A methionine on one helix of the target lies at the centre of this site, in a nonpolar strip bordered by charged residues. The target is the UPF0178 protein GDI0551/Gdia_1457 from Gluconacetobacter diazotrophicus, and its partner is a 66-residue minibinder.

Target sequence: MIRIFIDADACPVRDETYRVAQRHGLQTFVVSNRMIAIPSSPLIERIVVTQGMDVADDWIAEQVNAHDIVISADIPLAARCVARGACVLDPRGRILDEDAIGMALAMRNLMEDLRATGAITQGGRGFTRADRSTFLSALDTAVVRGRKRAAQAR

Starting binder: PSLAEVFRDPRIRRLVERFRPRFLPYARRQRELGLDRGDPELRYLGDNARRMDDAEFFRHARRLFQ

Modelled complex:
């Protein structure tokens, strides 16, 4: 059974994730150190962890297995989840496999070095409606393909 | 960042040298899953990364992974 874990601190795509989870009947855990409002649904469960650095990440990484999908942009968490075989999808709709994780880390380190020297200005664009649509489509695709793989695995 | 910046900063050149060979298989895997359909930047870079010069590659890679 595919499960979804949302790293819910600063996740901009919670509503999109709920839509896919409900469409496909997938148990979904909303993990945070805060009480985050969630829909009333037997599929969607709030997991409130204690305060502390990385407590939510630790809980997620300890729970996931190869059938699970994790929604997060946190690179260290993504690396831990991928090591357990889970599929990590970032809020922009990209699967964070080992190659993507390595590329993302290398880019972030270079951009920090360049920003510190003043070679470029750091400027991120906000999270848009098009980004939400891309994520929604990507998660739906990841679920459909994950179910096909499970049905064909033997 | 302008295209000229790639020729002046060896850190950018080193990053592109590491990225390009890892990026092509990654982009192929995303396409096989259909995940680049809603992501025109990933699709464009995946289609053209082999032919791009380093400056153009860096510009597009930055938008994907920053």
């Amino acid at each position: 059974m595919i499960r979804i874990f949302i790293d819910a601190d600063a996740c901009p795509v919670r509503d999109e994730t709920y839509r896919v989870a409900q469409r496909h009947g997938l148990q979904t855990f909303v993990v945070s150190n805060r009480m985050i409002a969630i829909p009333s649904s037997p599929l969607i469960e709030r997991i409130v962890v204690t305060q502390g650095m990385d407590v939510a990440d630790d809980w997620i990484a300890e729970q996931v297995n190869a059938h699970d999908i994790v929604i997060s942009a946190d690179i260290p968490l993504a690396a831990r989840c991928v090591a357990r075989g889970a599929c990590v999808l970032d809020p922009r709709g990209r699967i964070l496999d080992e190659d993507a994780i390595g590329m993302a880390l290398a880019m972030r380190n270079l951009m920090e070095d360049l920003r510190a020297t003043g070679a470029i200005t750091q400027g991120g664009r906000g999270f848009t409606r098009a980004d939400r649509s891309t994520f929604l489509s990507a998660l739906d695709t990841a679920v459909v393909r994950g179910r096909k793989r499970a049905a064909q695995a033997r | 960042p302008s295209l000229a910046e790639v020729f002046r900063d060896p850190r950018i050149r080193r990053l592109v040298e590491r990225f390009r060979p890892r990026f092509l298989p990654y982009a192929r895997r995303q396409r096989e899953l259909g995940l680049d359909r809603g992501d025109p930047e990933l699709r464009y870079l995946g289609d053209n990364a082999r032919r791009m010069d380093d400056a153009e590659f860096f510009r597009h890679a930055r938008r994907l992974f920053q």

All structures and outcomes here come from computation, not measurement. Each variant edits the baseline, the best binder so far, and is compared with it.

## Variant 1: positions 26, 30 and 63

Once Tyr26Phe, Gln30Arg and Arg63Asn are in the sequence, predicted affinity is higher. Lacking a hydroxyl, binder Phe26 gives up the hydrogen bond to the backbone of target Ile95 but stays against Ala100 and Met103. Binder Arg30 takes over that bond, where glutamine only grazed Ile95, and adds a salt bridge to target Asp97. Position 63 makes no lasting contact either way. The pose also shifts, and no single edit can be credited. All three carry forward.

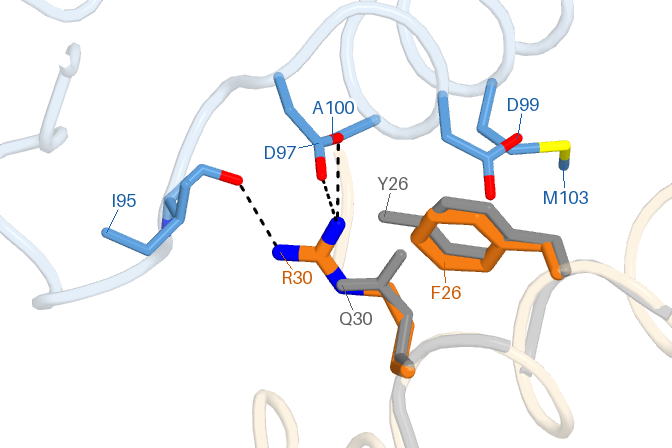
Tyr26Phe and Gln30Arg near target Ile95, Asp97 and Met103, with the old binder overlaid on the new pose (old side chains gray, new orange, target residues blue). In every panel, a dashed line is a polar contact in that particular model; a bond that most other predictions lack is treated as absent in the text.

## Variant 2: position 35

For the Leu35Tyr variant, we'd expect stronger binding than the baseline's. Leucine in this binder loop only brushes target Ile95, Asp97 and Arg145, whereas tyrosine rests against Ile95. The larger ring probably fills space that leucine cannot reach. Tyr35 joins the baseline.

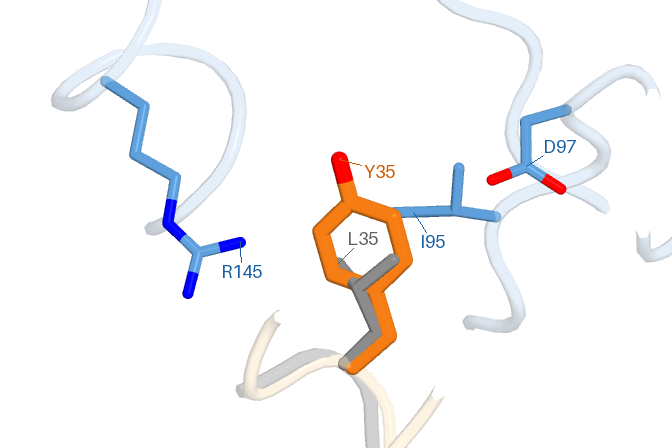
Leu35Tyr beside target Ile95, Asp97 and Arg145.

## Variant 3: positions 12 and 15

Applied to this binder, Ile12Leu and Leu15Arg are predicted to be detrimental to binding. Position 12 trades target Leu114 and Thr117 for Asp113, a poor partner for a nonpolar side chain. Yet binder Arg15 forms a salt bridge with that aspartate, which Leu15 merely lay against. These mixed changes do not clearly explain the loss. Neither edit is kept.

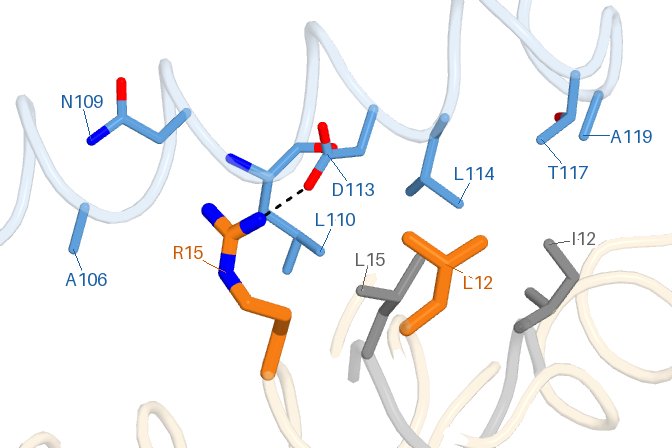
Ile12Leu and Leu15Arg near target Leu110, Asp113, Leu114 and Thr117.

## Variant 4: positions 19 and 30

Phe19Val and Arg30Trp probably leave the binder holding far less tightly, by prediction. No reliable bound structure emerges, so we reason from what is removed. Binder Phe19 covers target Met103, Ala106, Met107 and Leu110, a patch valine is likely too small to span. Tryptophan cannot reproduce arginine's salt bridge to target Asp97. Either loss could matter, and the baseline stands.

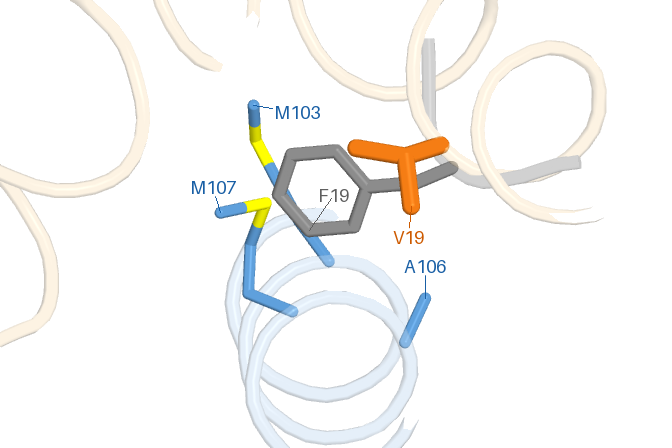
Phe19Val near target Met103, Ala106 and Met107, with the old binder overlaid on the new pose.

## Variant 5: positions 30 and 66

With Arg30Tyr and Gln66Glu in the sequence, computed affinity is far lower, and the binder's placement is again uncertain. In the baseline, Gln66 hydrogen-bonds to target Arg92 and Gly123, while binder Arg30 engages target Ile95 and Asp97. This variant and the previous one both remove Arg30, which suggests that it matters, though neither isolates it. Both edits are dropped.

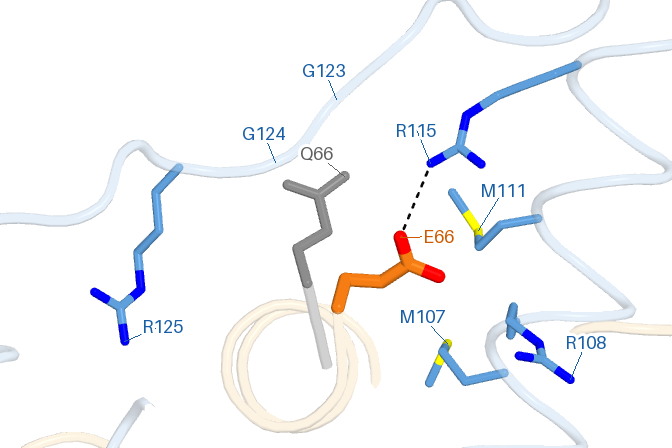
Gln66Glu near target Arg108, Met111, Gly123 and Arg125.

## Variant 6: positions 1 and 66

For Pro1Phe with Gln66Trp, we'd expect binding on par with the baseline's. Proline hardly reaches target Ala119, whereas phenylalanine lies on Ile120. Tryptophan exchanges glutamine's hydrogen bonds for packing around target Met107, Arg108 and Met111. The pose moves and other contacts disappear, perhaps offsetting what the rings add. The baseline is unchanged.

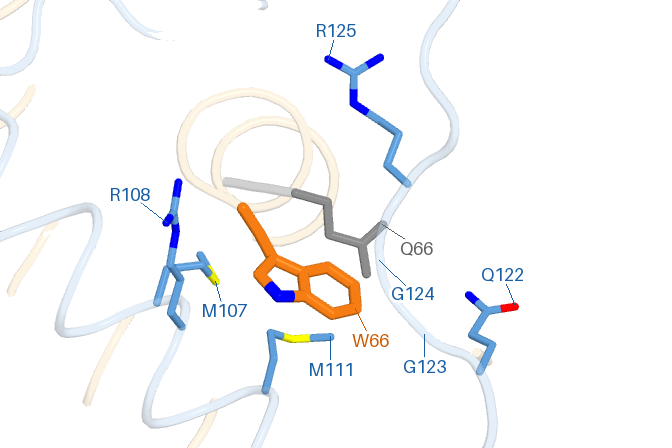
Gln66Trp near target Met107, Arg108, Met111 and Gly123.

## Variant 7: positions 22, 33 and 62

Applied together, Arg22Pro, Leu33Arg and Arg62Gln are predicted to be strongly detrimental to binding. The local contacts look favorable: Arg33 turns a marginal touch into salt bridges with target Asp97 and Asp99, and position 62 keeps target Met111 while adding Gln122. Position 22 stays peripheral, but it lies within the binder's second helix, which proline may distort. Consistent with that, binder Val16 and Phe23 lose their packing. None of the edits is kept.

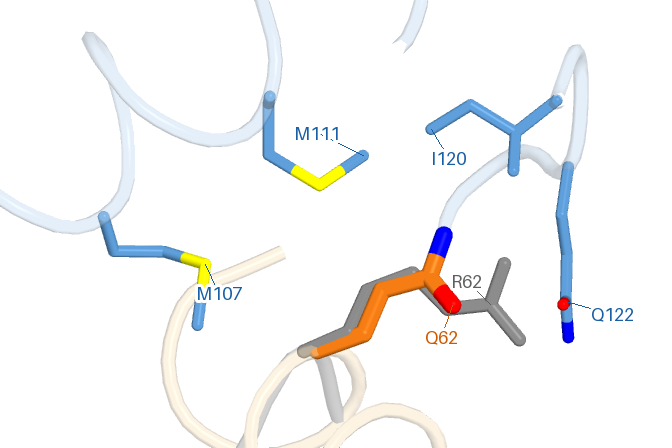
Arg62Gln near target Met107, Met111 and Gln122.

## Variant 8: position 62

Arg62Val probably leaves the modelled binder holding less tightly. From the binder's fourth helix, valine retains target Met111 and adds Met107. Elsewhere, however, binder Ile12 and Val16 lose contacts, and Arg30 loses its hydrogen bond to target Ile95. The cost may therefore be indirect. Arg62 stays.

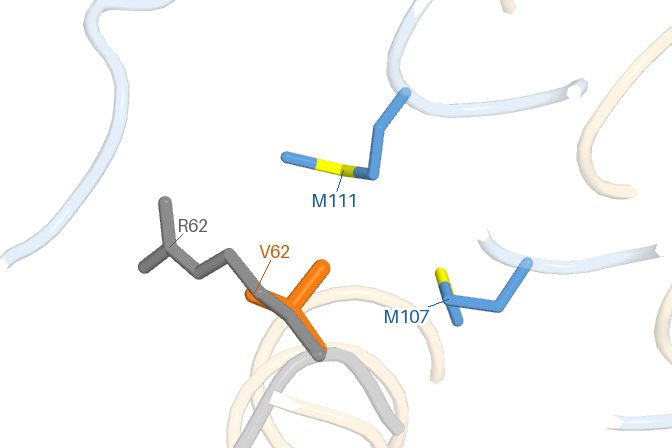
Arg62Val beside target Met107 and Met111.

## Variant 9: position 64

Once Leu64Tyr is in the sequence, predicted affinity is essentially unchanged. Both residues lean on target Arg94 and hydrogen-bond to it through their own backbone, which may explain the tolerance. The contacts lost in variant 8 vanish here too, alongside different gains, so those losses alone do not decide an outcome. Leu64 stays.

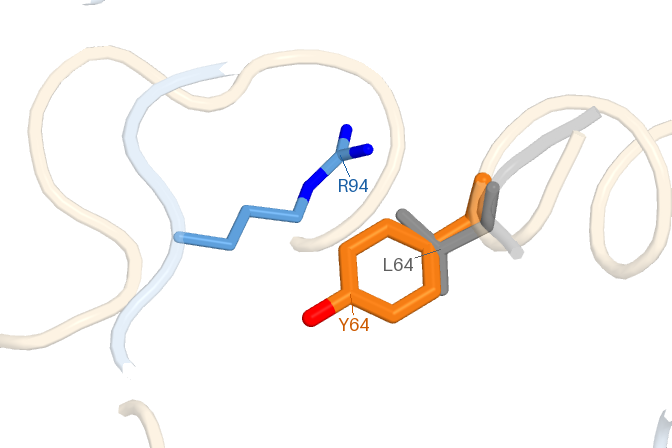
Leu64Tyr beside target Arg94.

## Variant 10: position 22

For the Arg22Met variant, we'd expect binding much like the baseline's. Arginine skims target Gly102, Met103 and Ala106, while methionine settles onto the latter two. That suits the nonpolar surface, but packing lost at binder Ile12, Val16 and Phe65 may cancel the benefit. The edit is not carried forward.

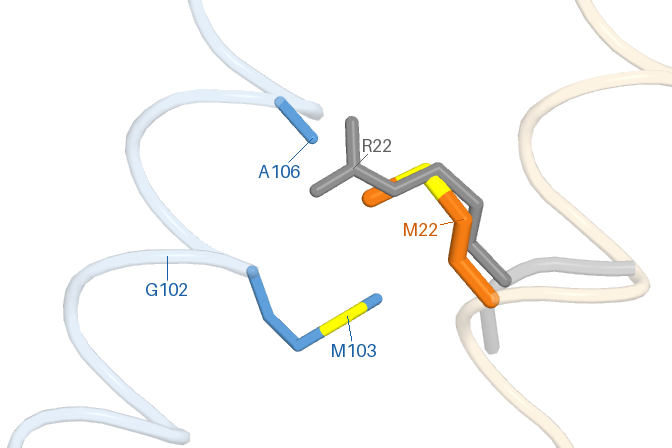
Arg22Met near target Gly102, Met103 and Ala106.

## Variant 11: positions 15 and 37

Applied to this binder, Leu15Arg and Arg37Glu are predicted to be slightly beneficial. Position 15 keeps its packing against target Asp113 and adds a salt bridge. In the binder's loop, Arg37 has no steady partner, whereas glutamate pairs with target Arg145. Charge matching plausibly explains the small gain, though we cannot apportion it. Both edits enter the baseline.

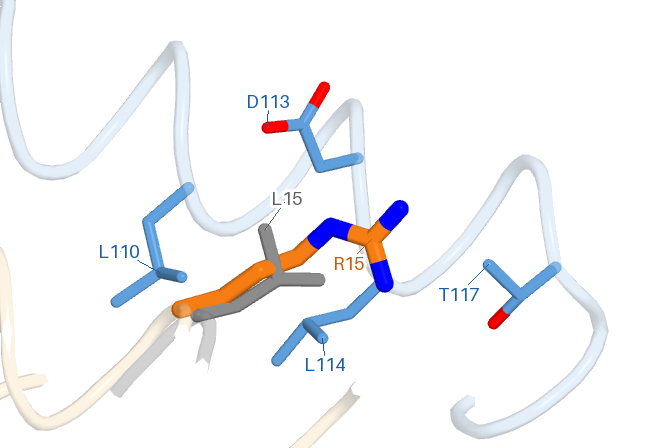
Leu15Arg near target Leu110, Asp113 and Leu114.

## Variant 12: positions 12 and 21

Ile12Leu and Pro21Ala probably leave the binder holding more tightly, according to the prediction. Position 12 touches target Leu114 before and after, and position 21 has no steady contact in either form. Removing proline may regularize the second helix and help seat the binder, whose Pro1, Val6 and Phe7 gain contacts with target Gly118, Thr117 and Leu114, respectively. Both edits are kept. Notice that Leu12 and Arg15, unfavorable together in variant 3, now coexist, so their effect may depend on context.

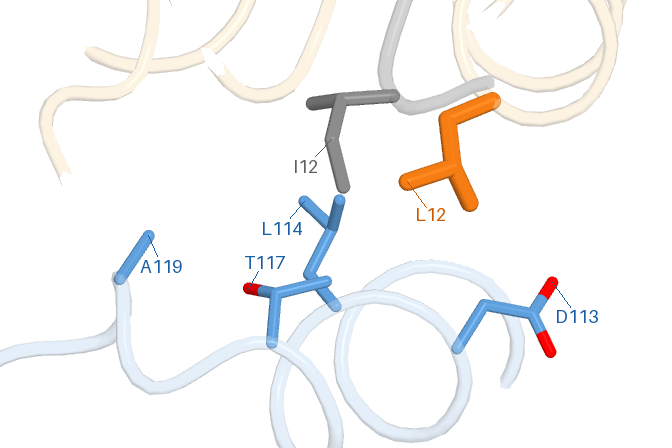
Ile12Leu near target Asp113, Leu114 and Thr117.

## Variant 13: positions 19 and 35

Once Phe19Ile and Tyr35Leu are in the sequence, computed affinity is lower. Isoleucine keeps most of phenylalanine's patch but misses target Met103, as binder Phe26 now does too. Leucine retains target Ile95 but loses Arg145. Both smaller side chains may contribute, and variant 2 independently favors tyrosine at position 35. The baseline keeps its rings.

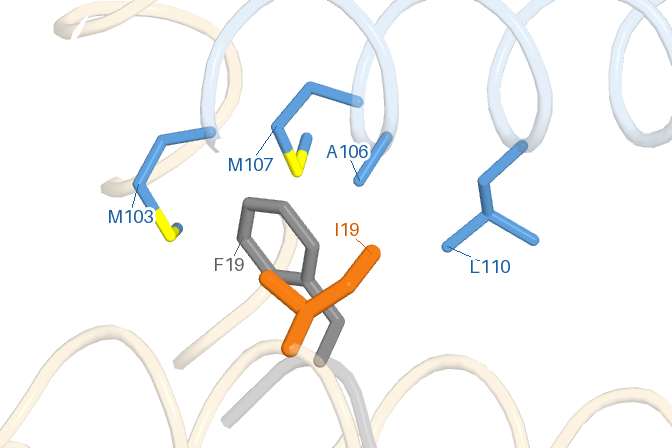
Phe19Ile near target Met103, Ala106, Met107 and Leu110.

## Variant 14: positions 35 and 37

For Tyr35Glu with Glu37Asp, we'd expect weaker binding than the baseline's. Position 35 still touches target Ile95, but now brings a negative charge near Asp97. Binder Asp37, a methylene shorter than glutamate, loses the salt bridge to target Arg145. Repulsion and insufficient reach are both plausible causes. Neither edit is kept.

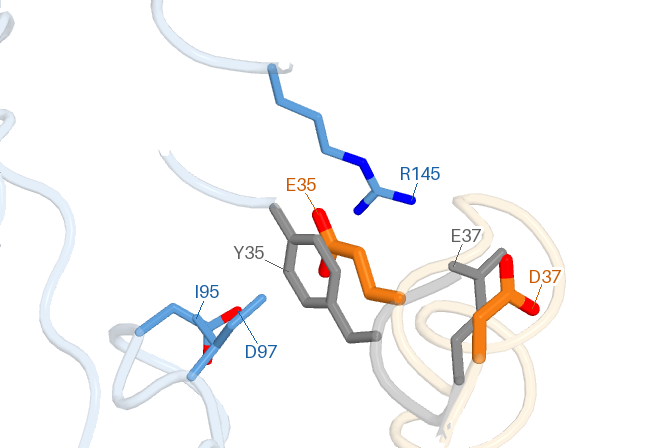
Tyr35Glu and Glu37Asp near target Ile95, Asp97 and Arg145.

## What this target wants

The best design overall is variant 12, predicted to bind far better than the starting binder, with a confidently modelled interface. It carries Ile12Leu, Leu15Arg, Pro21Ala, Tyr26Phe, Gln30Arg, Leu35Tyr, Arg37Glu and Arg63Asn.

Final binder: PSLAEVFRDPRLRRRVERFRARFLPFARRRRELGYDEGDPELRYLGDNARRMDDAEFFRHARNLFQ

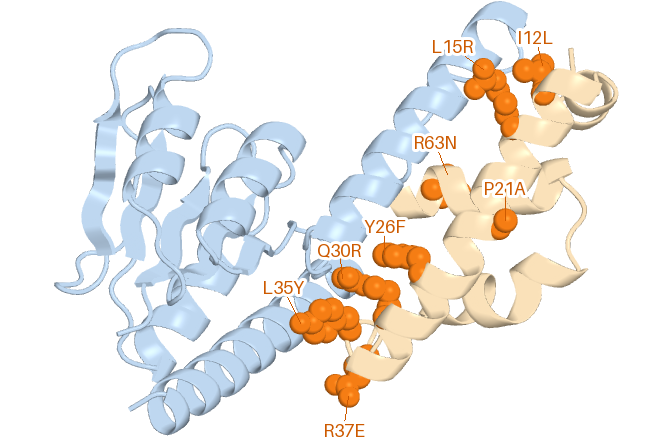
The final complex, with the target pale blue, the binder pale orange and side chains that differ from the start as orange spheres.

The predictions favor an aromatic core over the target's nonpolar helix face. Binder Phe19, Phe23, Phe26 and Phe65 surround target Met103, the central methionine. Binder Phe7, Leu12, Val16 and Phe58 extend the cover toward target Leu110 and Leu114.

Around that core, they favor complementary charges with enough reach. Binder Arg30 engages target Asp97 and the Ile95 backbone, while binder Arg15 and Arg29 meet target Asp113 and Asp99, respectively. Binder Glu37 pairs with target Arg145, and binder Asp39 and Glu41 with target Arg94. Tyrosine at position 35, against target Ile95, is the one gain traced to a single edit.

The predictions argue against shrinking binder Phe19, replacing Arg30 with an aromatic residue, putting an acid at 35, shortening Glu37 or placing proline in the middle of the second helix, although each warning comes from combined edits. Valine at 62 is disfavored on its own. Extra nonpolar packing at the chain ends or at position 22 brings no clear predicted benefit.